# Side-chain changes in a minibinder against uroporphyrinogen-III synthase

The target is uroporphyrinogen-III synthase from Pseudomonadota.

Target sequence: MLELVPLKELAAAQRQHVLDLDCYQHVIFISSNAVRFGLECIEDYWPQLPSGINWYAIGDATARILEARGLSPLSPKEQISSEGLLALPELAQVAGQRVLIVKGTGGRKTLRETLHQREARVDELACYRRVCPEMASGSLAELLFRKAVDVVMISSGEGLHNMLTLLSDKESTNFRDIGLVVPSPRVAKLAQQAGFNDVVTAANASDAAMLQALQHWRAGD

Starting binder sequence: MRRKYRRILRILRKLIAAIEFPKRKEALRRFYRRFRRALRRYIRTGSEEDREELEFLTRAFLKFFRGYREEYPELYREFLRVLRQ

Predicted starting complex, target first:
């Protein structure tokens, strides 16, 4: 499994939404992955998050991740859903206000459509995608180049092998400076032997350890 | 316009050195590395998409740096001069 965290996965309009973060009154995270990857996308452009934003989480698990990052999100107590979010008093009267919904790809449109009906200006931010290792040869190199990927998270030795199989020797050389977050010293050694110059090793393969290693990579540790 | 972006990186380094609050300093170091990676990428590709990314990062830095214009007025003026070239 490869998870791509590109600098330019966002279309220019979506990047503009991140740049304009200080113009939103409400920012809503609809999943834990939206926080994990979406807040990283935002923090790539904002060394300090703007004040005055109401932050929202769809449920408790999502809220806990935001709280760990120093935010105080509003969330529904019982109904962990778009309907639960829409029932919050802070979202009832949003006419003329700007709302940013942070999500992965796809999903239901109920939240967006209802807030639009309440006369809010609603924008959406999707900052990540997952890549199936069964891609055609050459497709990974094109994706890495076209989407400006600067770090790849590789959760296993099999994942590294699959990446190397999808890249030719020439393509691997072209991406030698891409960041790799790997789950063990053994996988790190294999990546370095394959010619990658910027490898960070997580404590283990768990999502938490891998994201902590990504954060160290972004901080230059 | 690679010279402009290299000068912005120098200004980022100077601001990072000047700021005393550790969390802010570390956040700026992360931003600096992202800016530097974006510049390396633009040098490699020459693409309009990569140039646009650098412009987005430049505007984000401007929004941030405005909050420090009274604390570091000479460095802020240097930054504005670089933006005008």
């Amino acid at each position: 499994m490869l998870e791509l965290v590109p600098l330019k996965e966002l279309a220019a309009a979506q990047r503009q939404h991140v740049l304009d973060l200080d113009c939103y009154q409400h920012v809503i995270f609809i999943s834990s992955n939206a926080v994990r990857f979406g807040l990283e996308c935002i923090e790539d452009y904002w060394p300090q998050l703007p004040s005055g934003i109401n932050w929202y989480a769809i449920g408790d698990a999502t809220a806990r991740i935001l709280e760990a990052r120093g935010l105080s999100p509003l969330s529904p107590k019982e109904q962990i859903s778009s309907e639960g979010l829409l029932a919050l008093p802070e979202l009832a009267q949003v006419a003329g206000q700007r709302v940013l919904i942070v999500k992965g790809t796809g999903g239901r449109k109920t939240l967006r459509e209802t807030l639009h009906q309440r006369e809010a200006r609603v924008d959406e931010l999707a900052c990540y995608r997952r890549v199936c290792p069964e891609m055609a040869s050459g497709s990974l190199a094109e994706l890495l180049f076209r989407k400006a990927v600067d770090v790849v998270m590789i959760s296993s030795g099999e994942g590294l092998h699959n990446m190397l199989t999808l890249l030719s020797d020439k393509e691997s050389t072209n991406f030698r400076d891409i960041g790799l977050v790997v789950p063990s010293p053994r996988v790190a050694k294999l990546a370095q032997q394959a010619g990658f110059n910027d490898v960070v090793t997580a404590a283990n393969a768990s999502d938490a350890a891998m994201l902590q290693a990504l954060q160290h990579w972004r901080a230059g540790d | 316009m690679r010279r402009k972006y290299r000068r912005i990186l120098r200004i980022l380094r100077k601001l990072i050195a000047a700021i005393e609050f550790p969390k802010r300093k570390e956040a700026l170091r992360r931003f600096y590395r992202r800016f530097r990676r974006a510049l390396r990428r633009y040098i490699r590709t020459g693409s309009e998409e990569d140039r646009e990314e650098l412009e987005f990062l430049t505007r984000a830095f401007l929004k941030f740096f405005r909050g420090y214009r009274e604390e570091y007025p000479e460095l802020y003026r240097e930054f504005l001069r670089v933006l005008r070239q």

Every structure and effect described here comes from comparing computed predictions of the interface, not from measurement.

## 1. F64W

Variant F64W, assessed against the target, shows a predicted loss in affinity. In the starting design, Phe64 on binder helix 3 rests against the target's loop residues Pro47 and Gln48. With tryptophan there, the binder cannot be placed with confidence, perhaps because the larger ring does not fit beside the loop. The starting design remains the running best.

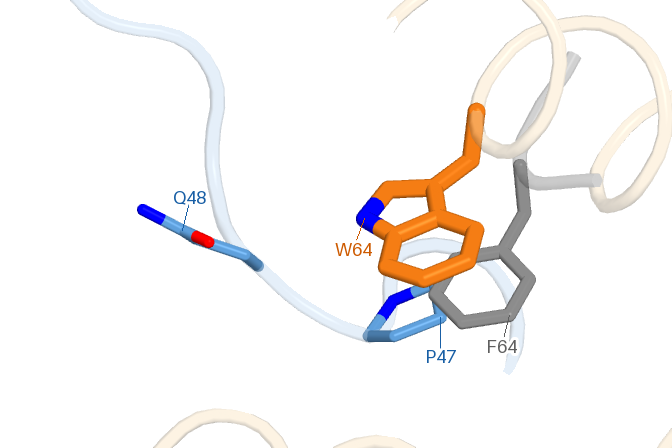
F64W beside target Pro47 and Gln48, with the old side chain in gray, the new one in orange and target residues in blue. The close-ups each come from a single predicted structure, whose polar contacts are dashed; a bond that most other predictions lack is treated as absent in the text.

## 2. F79L

According to the prediction, the F79L variant binds about as well as the running best. Position 79 lies on binder helix 4, where neither phenylalanine nor leucine makes lasting contact with the target, which probably explains the indifference. The change is not kept.

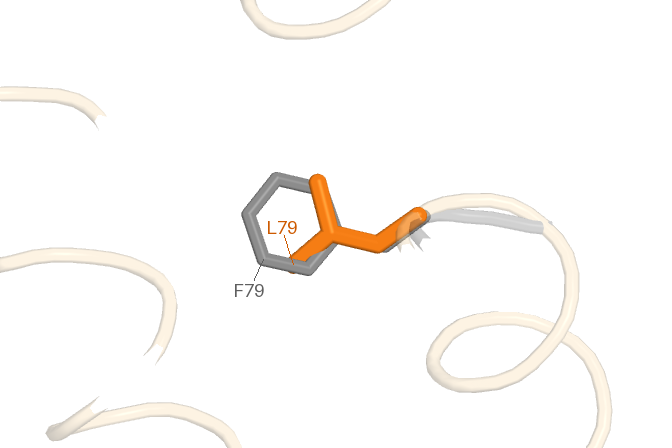
F79L, with the old binder laid onto the new pose and no target residue close enough to draw.

## 3. L57K

For the binder carrying L57K, predicted association is on par with the running best. Leu57 on binder helix 3 leans on target Tyr45. Lysine preserves that contact and adds a salt bridge to target Asp44 and a hydrogen bond to its backbone, while binder Arg34 pairs with target Glu40.

These gains may be cancelled elsewhere. Binder Glu53 now sits near the like charge of target Asp44, and helix 2 loses contacts with target Pro47, Gln48 and Ala219. Leucine stays.

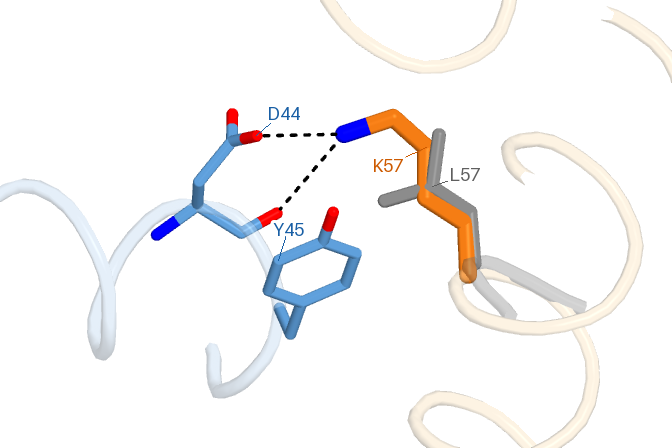
L57K with target Asp44 and Tyr45.

## 4. R34K/R41L

For the R34K/R41L variant, the computed verdict is a greatly improved binder. Both positions lie on binder helix 2. Before the change, Arg34 touches target Leu7 and forms a salt bridge with target Asp44, but it also lies near target Arg218. Binder Arg41 similarly approaches target Lys8. Afterward, Lys34 lies against target Tyr45, and Leu41 has no steady partner.

Binder Phe64 also gains contact with target Trp46, although hydrogen bonds to target Tyr45, Gln48 and Ala219 disappear. Relief of repulsion between positive charges plausibly contributes, but this variant cannot divide the credit between its changes. Both are carried forward in the new running best.

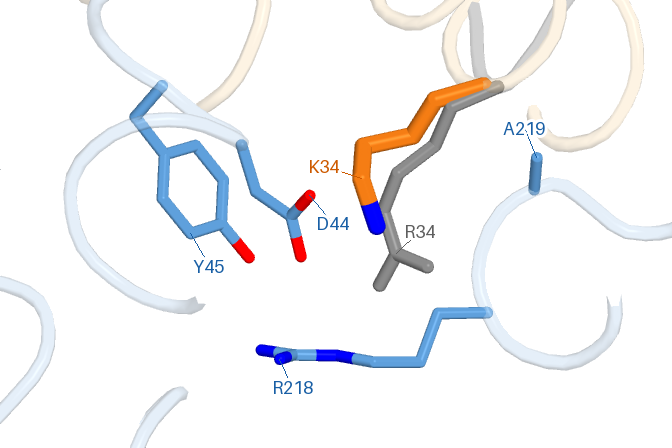
R34K with target Asp44, Tyr45, Arg218 and Ala219, the old binder laid onto the new pose.

## 5. R30S/K63L

Per the model, R30S/K63L probably lowers affinity sharply. Arg30 on binder helix 2 only grazes target Gln215. Lys63 on helix 3 is much more involved, forming salt bridges with target Asp20 and Asp22 and lying against target Leu19 and Trp46.

The variant has no reliable bound arrangement and is dropped. Leucine cannot pair with the aspartates, which makes K63L the likelier cause, though the two changes are not separated.

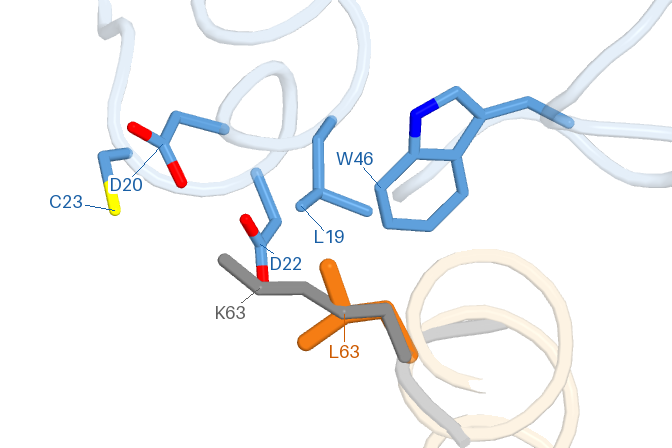
K63L laid onto the earlier design's pose, with target Leu19, Asp20, Asp22, Cys23 and Trp46.

## 6. F64W

Made this time on the R34K/R41L binder, the F64W variant is predicted to engage the target far less strongly than the running best. Binder Phe64 here sits against target Trp46 and Pro47, and tryptophan again leaves the placement uncertain. A loss in two backgrounds suggests that this site suits a single aromatic ring better than a fused pair. Phenylalanine stays.

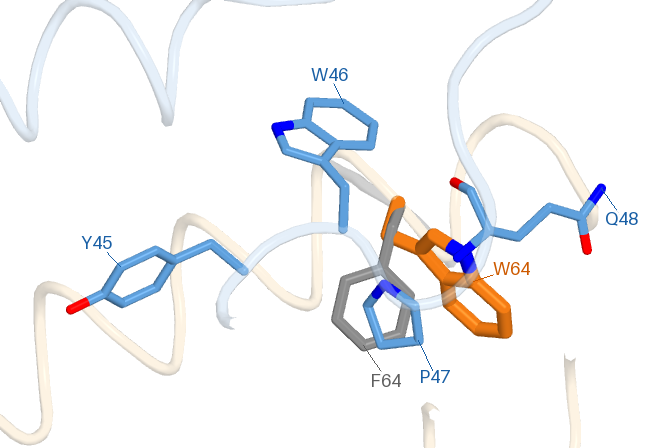
F64W laid onto the earlier design's pose, with target Tyr45, Trp46, Pro47 and Gln48.

## 7. F56Q

Variant F56Q, assessed against the target, shows a large predicted loss in affinity. Phe56 on binder helix 3 spans target Arg15, Leu19 and Tyr45, touching two target helices at once. Glutamine holds no steady contact, and the binder adopts a different pose. A polar amide apparently cannot replace the broad nonpolar face of the ring, and the change is discarded.

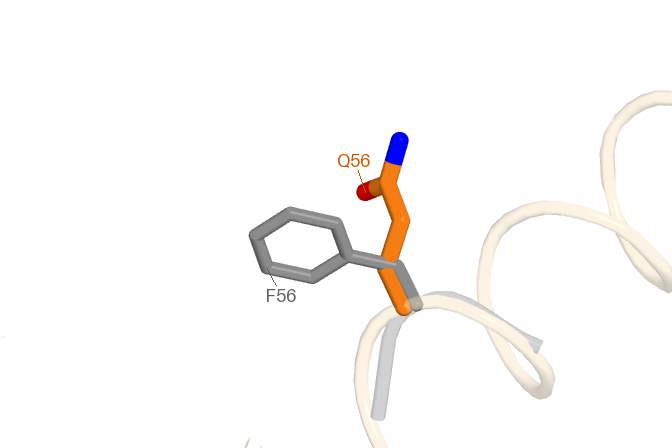
F56Q, with the old binder laid onto the new pose and no target residue near enough to show.

## 8. R59M

According to the prediction, the R59M variant binds worse than the running best. On binder helix 3, arginine and methionine both touch target Leu19, so the contacts do not explain the loss. A more hydrophobic residue is not automatically better opposite a leucine. The binder keeps Arg59.

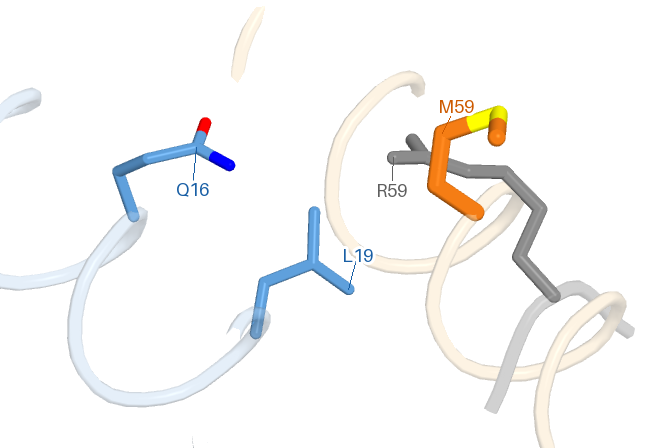
R59M with target Gln16 and Leu19.

## 9. L57F

For the binder carrying L57F, modelled association is disfavored relative to the running best. Both residues meet target Tyr45 from helix 3, and the contacts show no clear cause. Since lysine is tolerated here in the starting design, a rigid ring may simply fit less easily than an aliphatic chain. Binder Leu57 is retained.

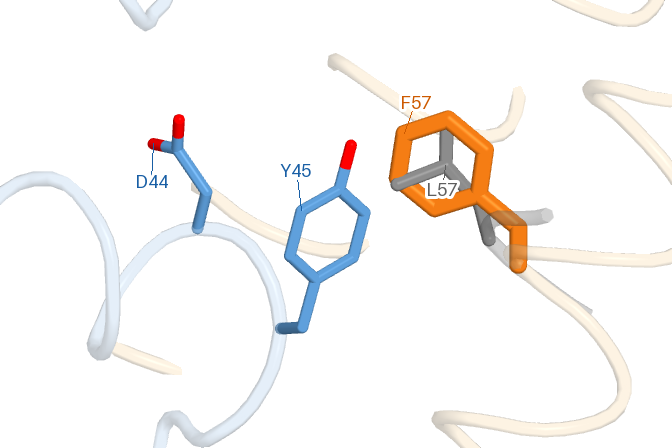
L57F with target Asp44 and Tyr45.

## 10. A27L

For the A27L variant, the predicted verdict is an improved binder. Ala27 on binder helix 2 touches only target Pro47, whereas leucine also reaches target Glu43. Binder Phe31 gives up its contact with that proline, but the longer side chain seems to cover enough extra surface to outweigh this. A27L joins the running best.

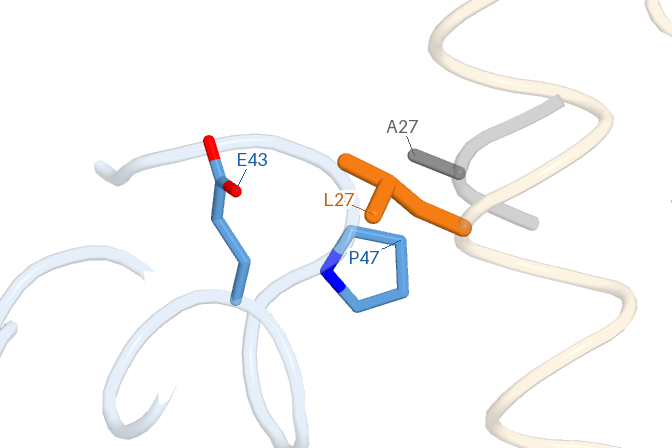
A27L with target Glu43 and Pro47.

## 11. Y68M

Per the model, Y68M probably boosts affinity for the target. Tyr68 on binder helix 3 both touches and hydrogen-bonds to target Gln48. Methionine keeps only the packing, but the glutamine now forms hydrogen bonds with binder Arg24 and the backbone of binder Gly67.

The slimmer, flexible side chain may let the glutamine settle among these partners, so giving up one hydrogen bond can make room for others. Y68M is carried forward.

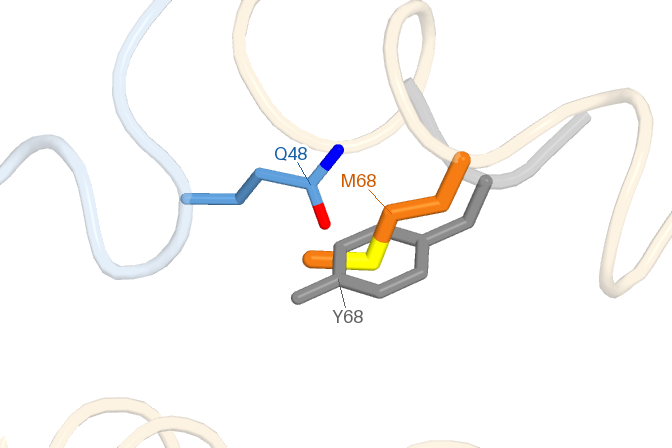
Y68M with target Gln48, the old binder laid onto the new pose.

## 12. L28V/A60V

The L28V/A60V variant is predicted to engage the target far less strongly than the running best. Binder position 28, on helix 2, still touches target Pro47, and position 60, on helix 3, still touches target Tyr45.

The differences appear among their neighbors. Binder Leu27 loses target Glu43, binder Phe56 loses target Leu19, and binder Gly67 loses its hydrogen bond to target Gln48. A new salt bridge from binder Lys34 to target Asp44 does not compensate. The beta-branched valines may shift how the helices sit, and neither is kept.

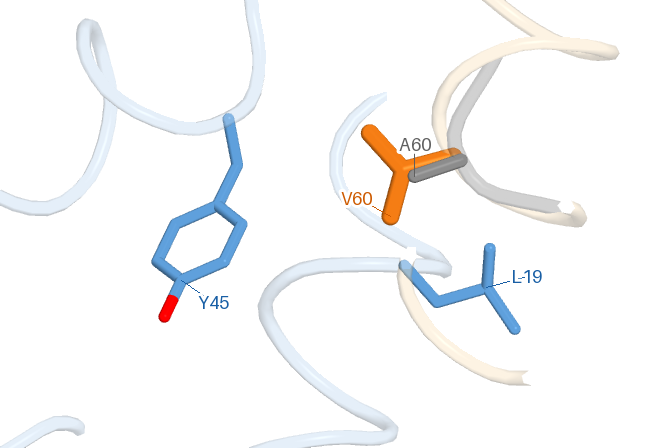
A60V with target Leu19 and Tyr45.

## 13. R7Q

Variant R7Q, assessed against the target, shows essentially no change in predicted affinity. Position 7 on binder helix 1 has no stable target contact with either side chain. Binder Arg33 picks up a contact with target Ala219 to no evident benefit, and the running best stands.

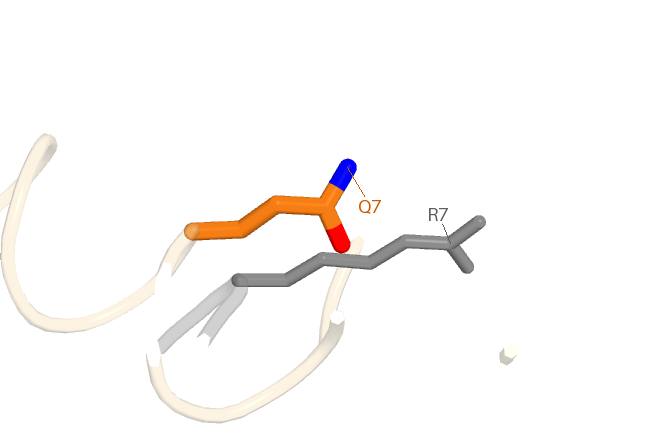
R7Q, with no target residue close enough to draw.

## 14. R24L

According to the prediction, the R24L variant binds far worse than the running best. Arg24 on binder helix 2 lies along target Gln48 and hydrogen-bonds to it. With leucine, no dependable complex emerges. Its shorter side chain cannot donate a hydrogen bond, which suggests that reach and polarity matter here. Arginine stays.

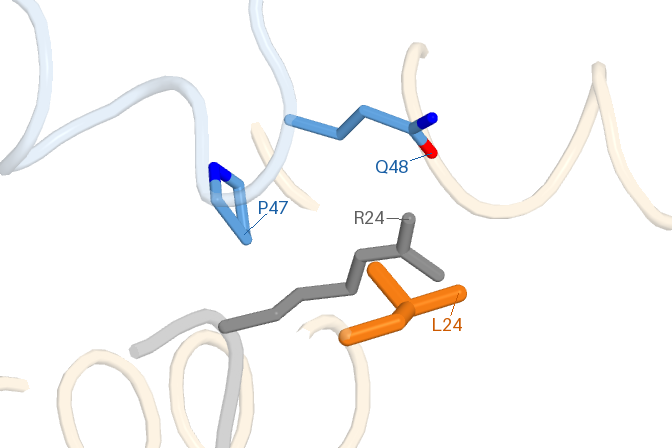
R24L with target Pro47 and Gln48.

## 15. D50Y/K63L

For the binder carrying D50Y/K63L, predicted association is strongly disfavored relative to the running best. Both changes remove charges from binder helix 3. Asp50 pairs with target Arg146, while Lys63 bridges target Asp20 and Asp22 and hydrogen-bonds to the backbone of target Leu19.

The variant cannot be positioned reliably and is dropped. Both variants containing K63L fare very poorly, which points toward the lysine, but neither tests it alone.

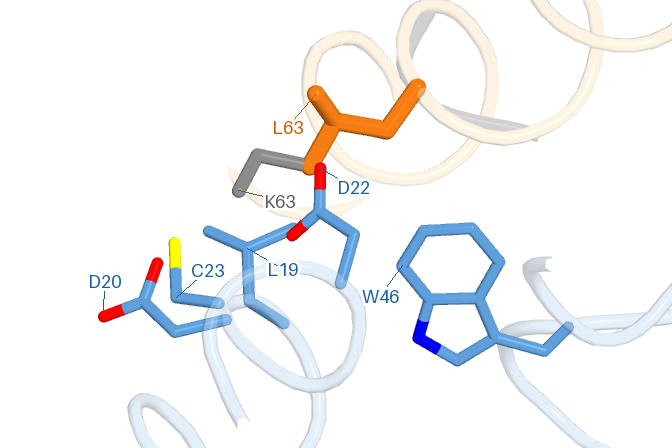
K63L laid onto the earlier design's pose, with target Leu19, Asp20, Asp22, Cys23 and Trp46.

## 16. A60L/F64L

For the A60L/F64L variant, the computed verdict is a severely impaired binder. Ala60 and Phe64 lie a turn apart on binder helix 3, the first against target Tyr45 and the second against target Trp46 and Pro47. With two leucines, the binding mode becomes uncertain. Crowding at the first site, loss of the ring at the second, or both could be responsible. Neither change is kept.

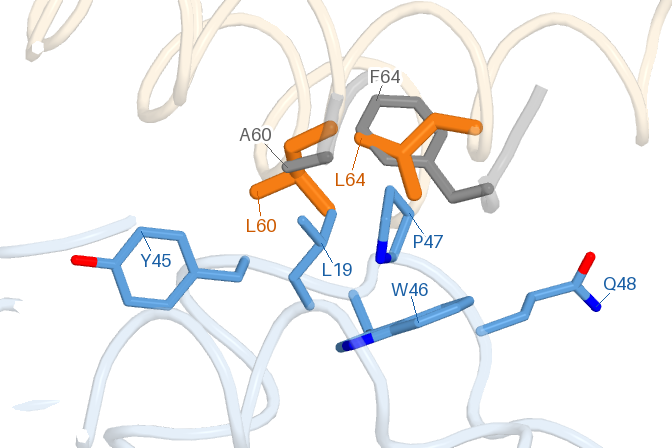
A60L/F64L with target Leu19, Tyr45, Trp46, Pro47 and Gln48.

## 17. A60V

Per the model, A60V alone probably lowers affinity. Valine keeps alanine's contact with target Tyr45 and adds target Leu19, and binder Lys34 gains a salt bridge with target Asp44. The added contacts do not account for a loss, but tight space or valine's lower helix propensity might.

The loss is smaller than for L28V/A60V, suggesting that L28V adds harm of its own in that pair. The binder keeps Ala60.

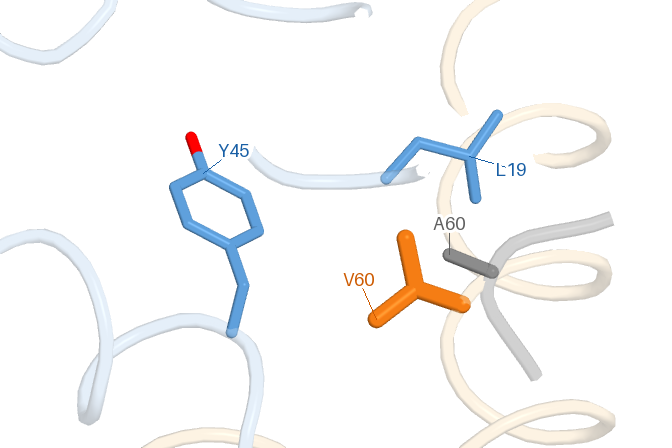
A60V with target Leu19 and Tyr45.

## 18. K34R

The K34R variant is predicted to engage the target far less strongly than the running best. Lys34 on binder helix 2 rests on target Tyr45, and restoring the original arginine leaves no trustworthy placement. The charge is the same, so the longer reach or broader head of arginine is the likely problem.

This reversal isolates position 34 and supports a role for R34K in the gain of variant 4, while leaving the share of R41L unknown. Lysine stays.

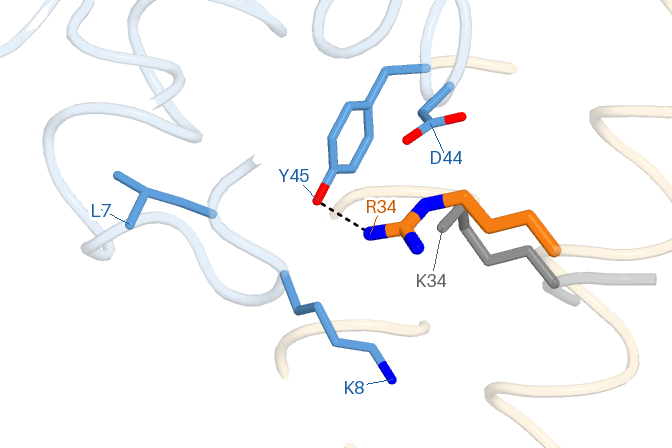
K34R with target Leu7, Lys8, Asp44 and Tyr45.

## What this target wants from a binder

The overall best is variant 11, which carries A27L/R34K/R41L/Y68M. It is predicted to bind far better than the starting design, and its interface is modelled with confidence.

Final sequence: MRRKYRRILRILRKLIAAIEFPKRKELLRRFYRKFRRALRLYIRTGSEEDREELEFLTRAFLKFFRGMREEYPELYREFLRVLRQ

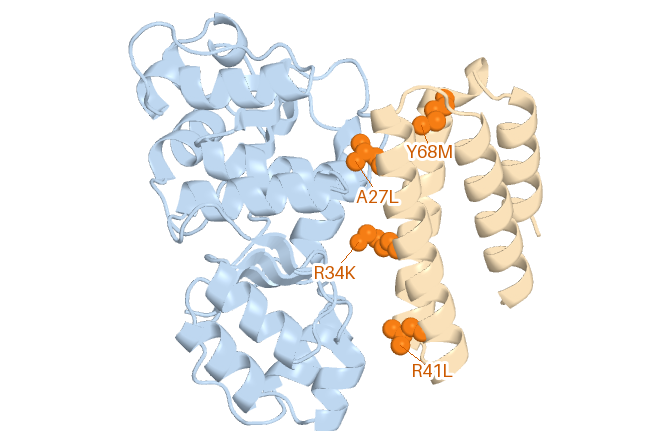
The whole final complex, with the target in pale blue, the binder in pale orange and side chains that differ from the start as orange spheres.

The predictions favor close packing of binder helices 2 and 3 around target Leu19 and the target stretch from Tyr45 to Gln48. On the binder, this means phenylalanine at 56 and 64, a small alanine at 60, and leucine at 27 and probably 28. Target Tyr45 is best met by lysine at binder position 34 and an aliphatic chain at 57. Target Gln48 is well served by a hydrogen-bonding arginine at binder position 24 and a flexible methionine at 68.

Around this core, the favored design keeps binder Arg59 and matches charges: binder Lys63 with target Asp20 and Asp22, binder Glu53 with target Arg15, and binder Asp50 with target Arg146. None of these salt bridges is tested alone.

In the binder, the predictions disfavor arginine at 34, added bulk at 60 or 64, phenylalanine at 57, glutamine at 56, and nonpolar replacements at 24, 59 and probably 63. The changes tried away from the interface, at 7 and 79, make little predicted difference.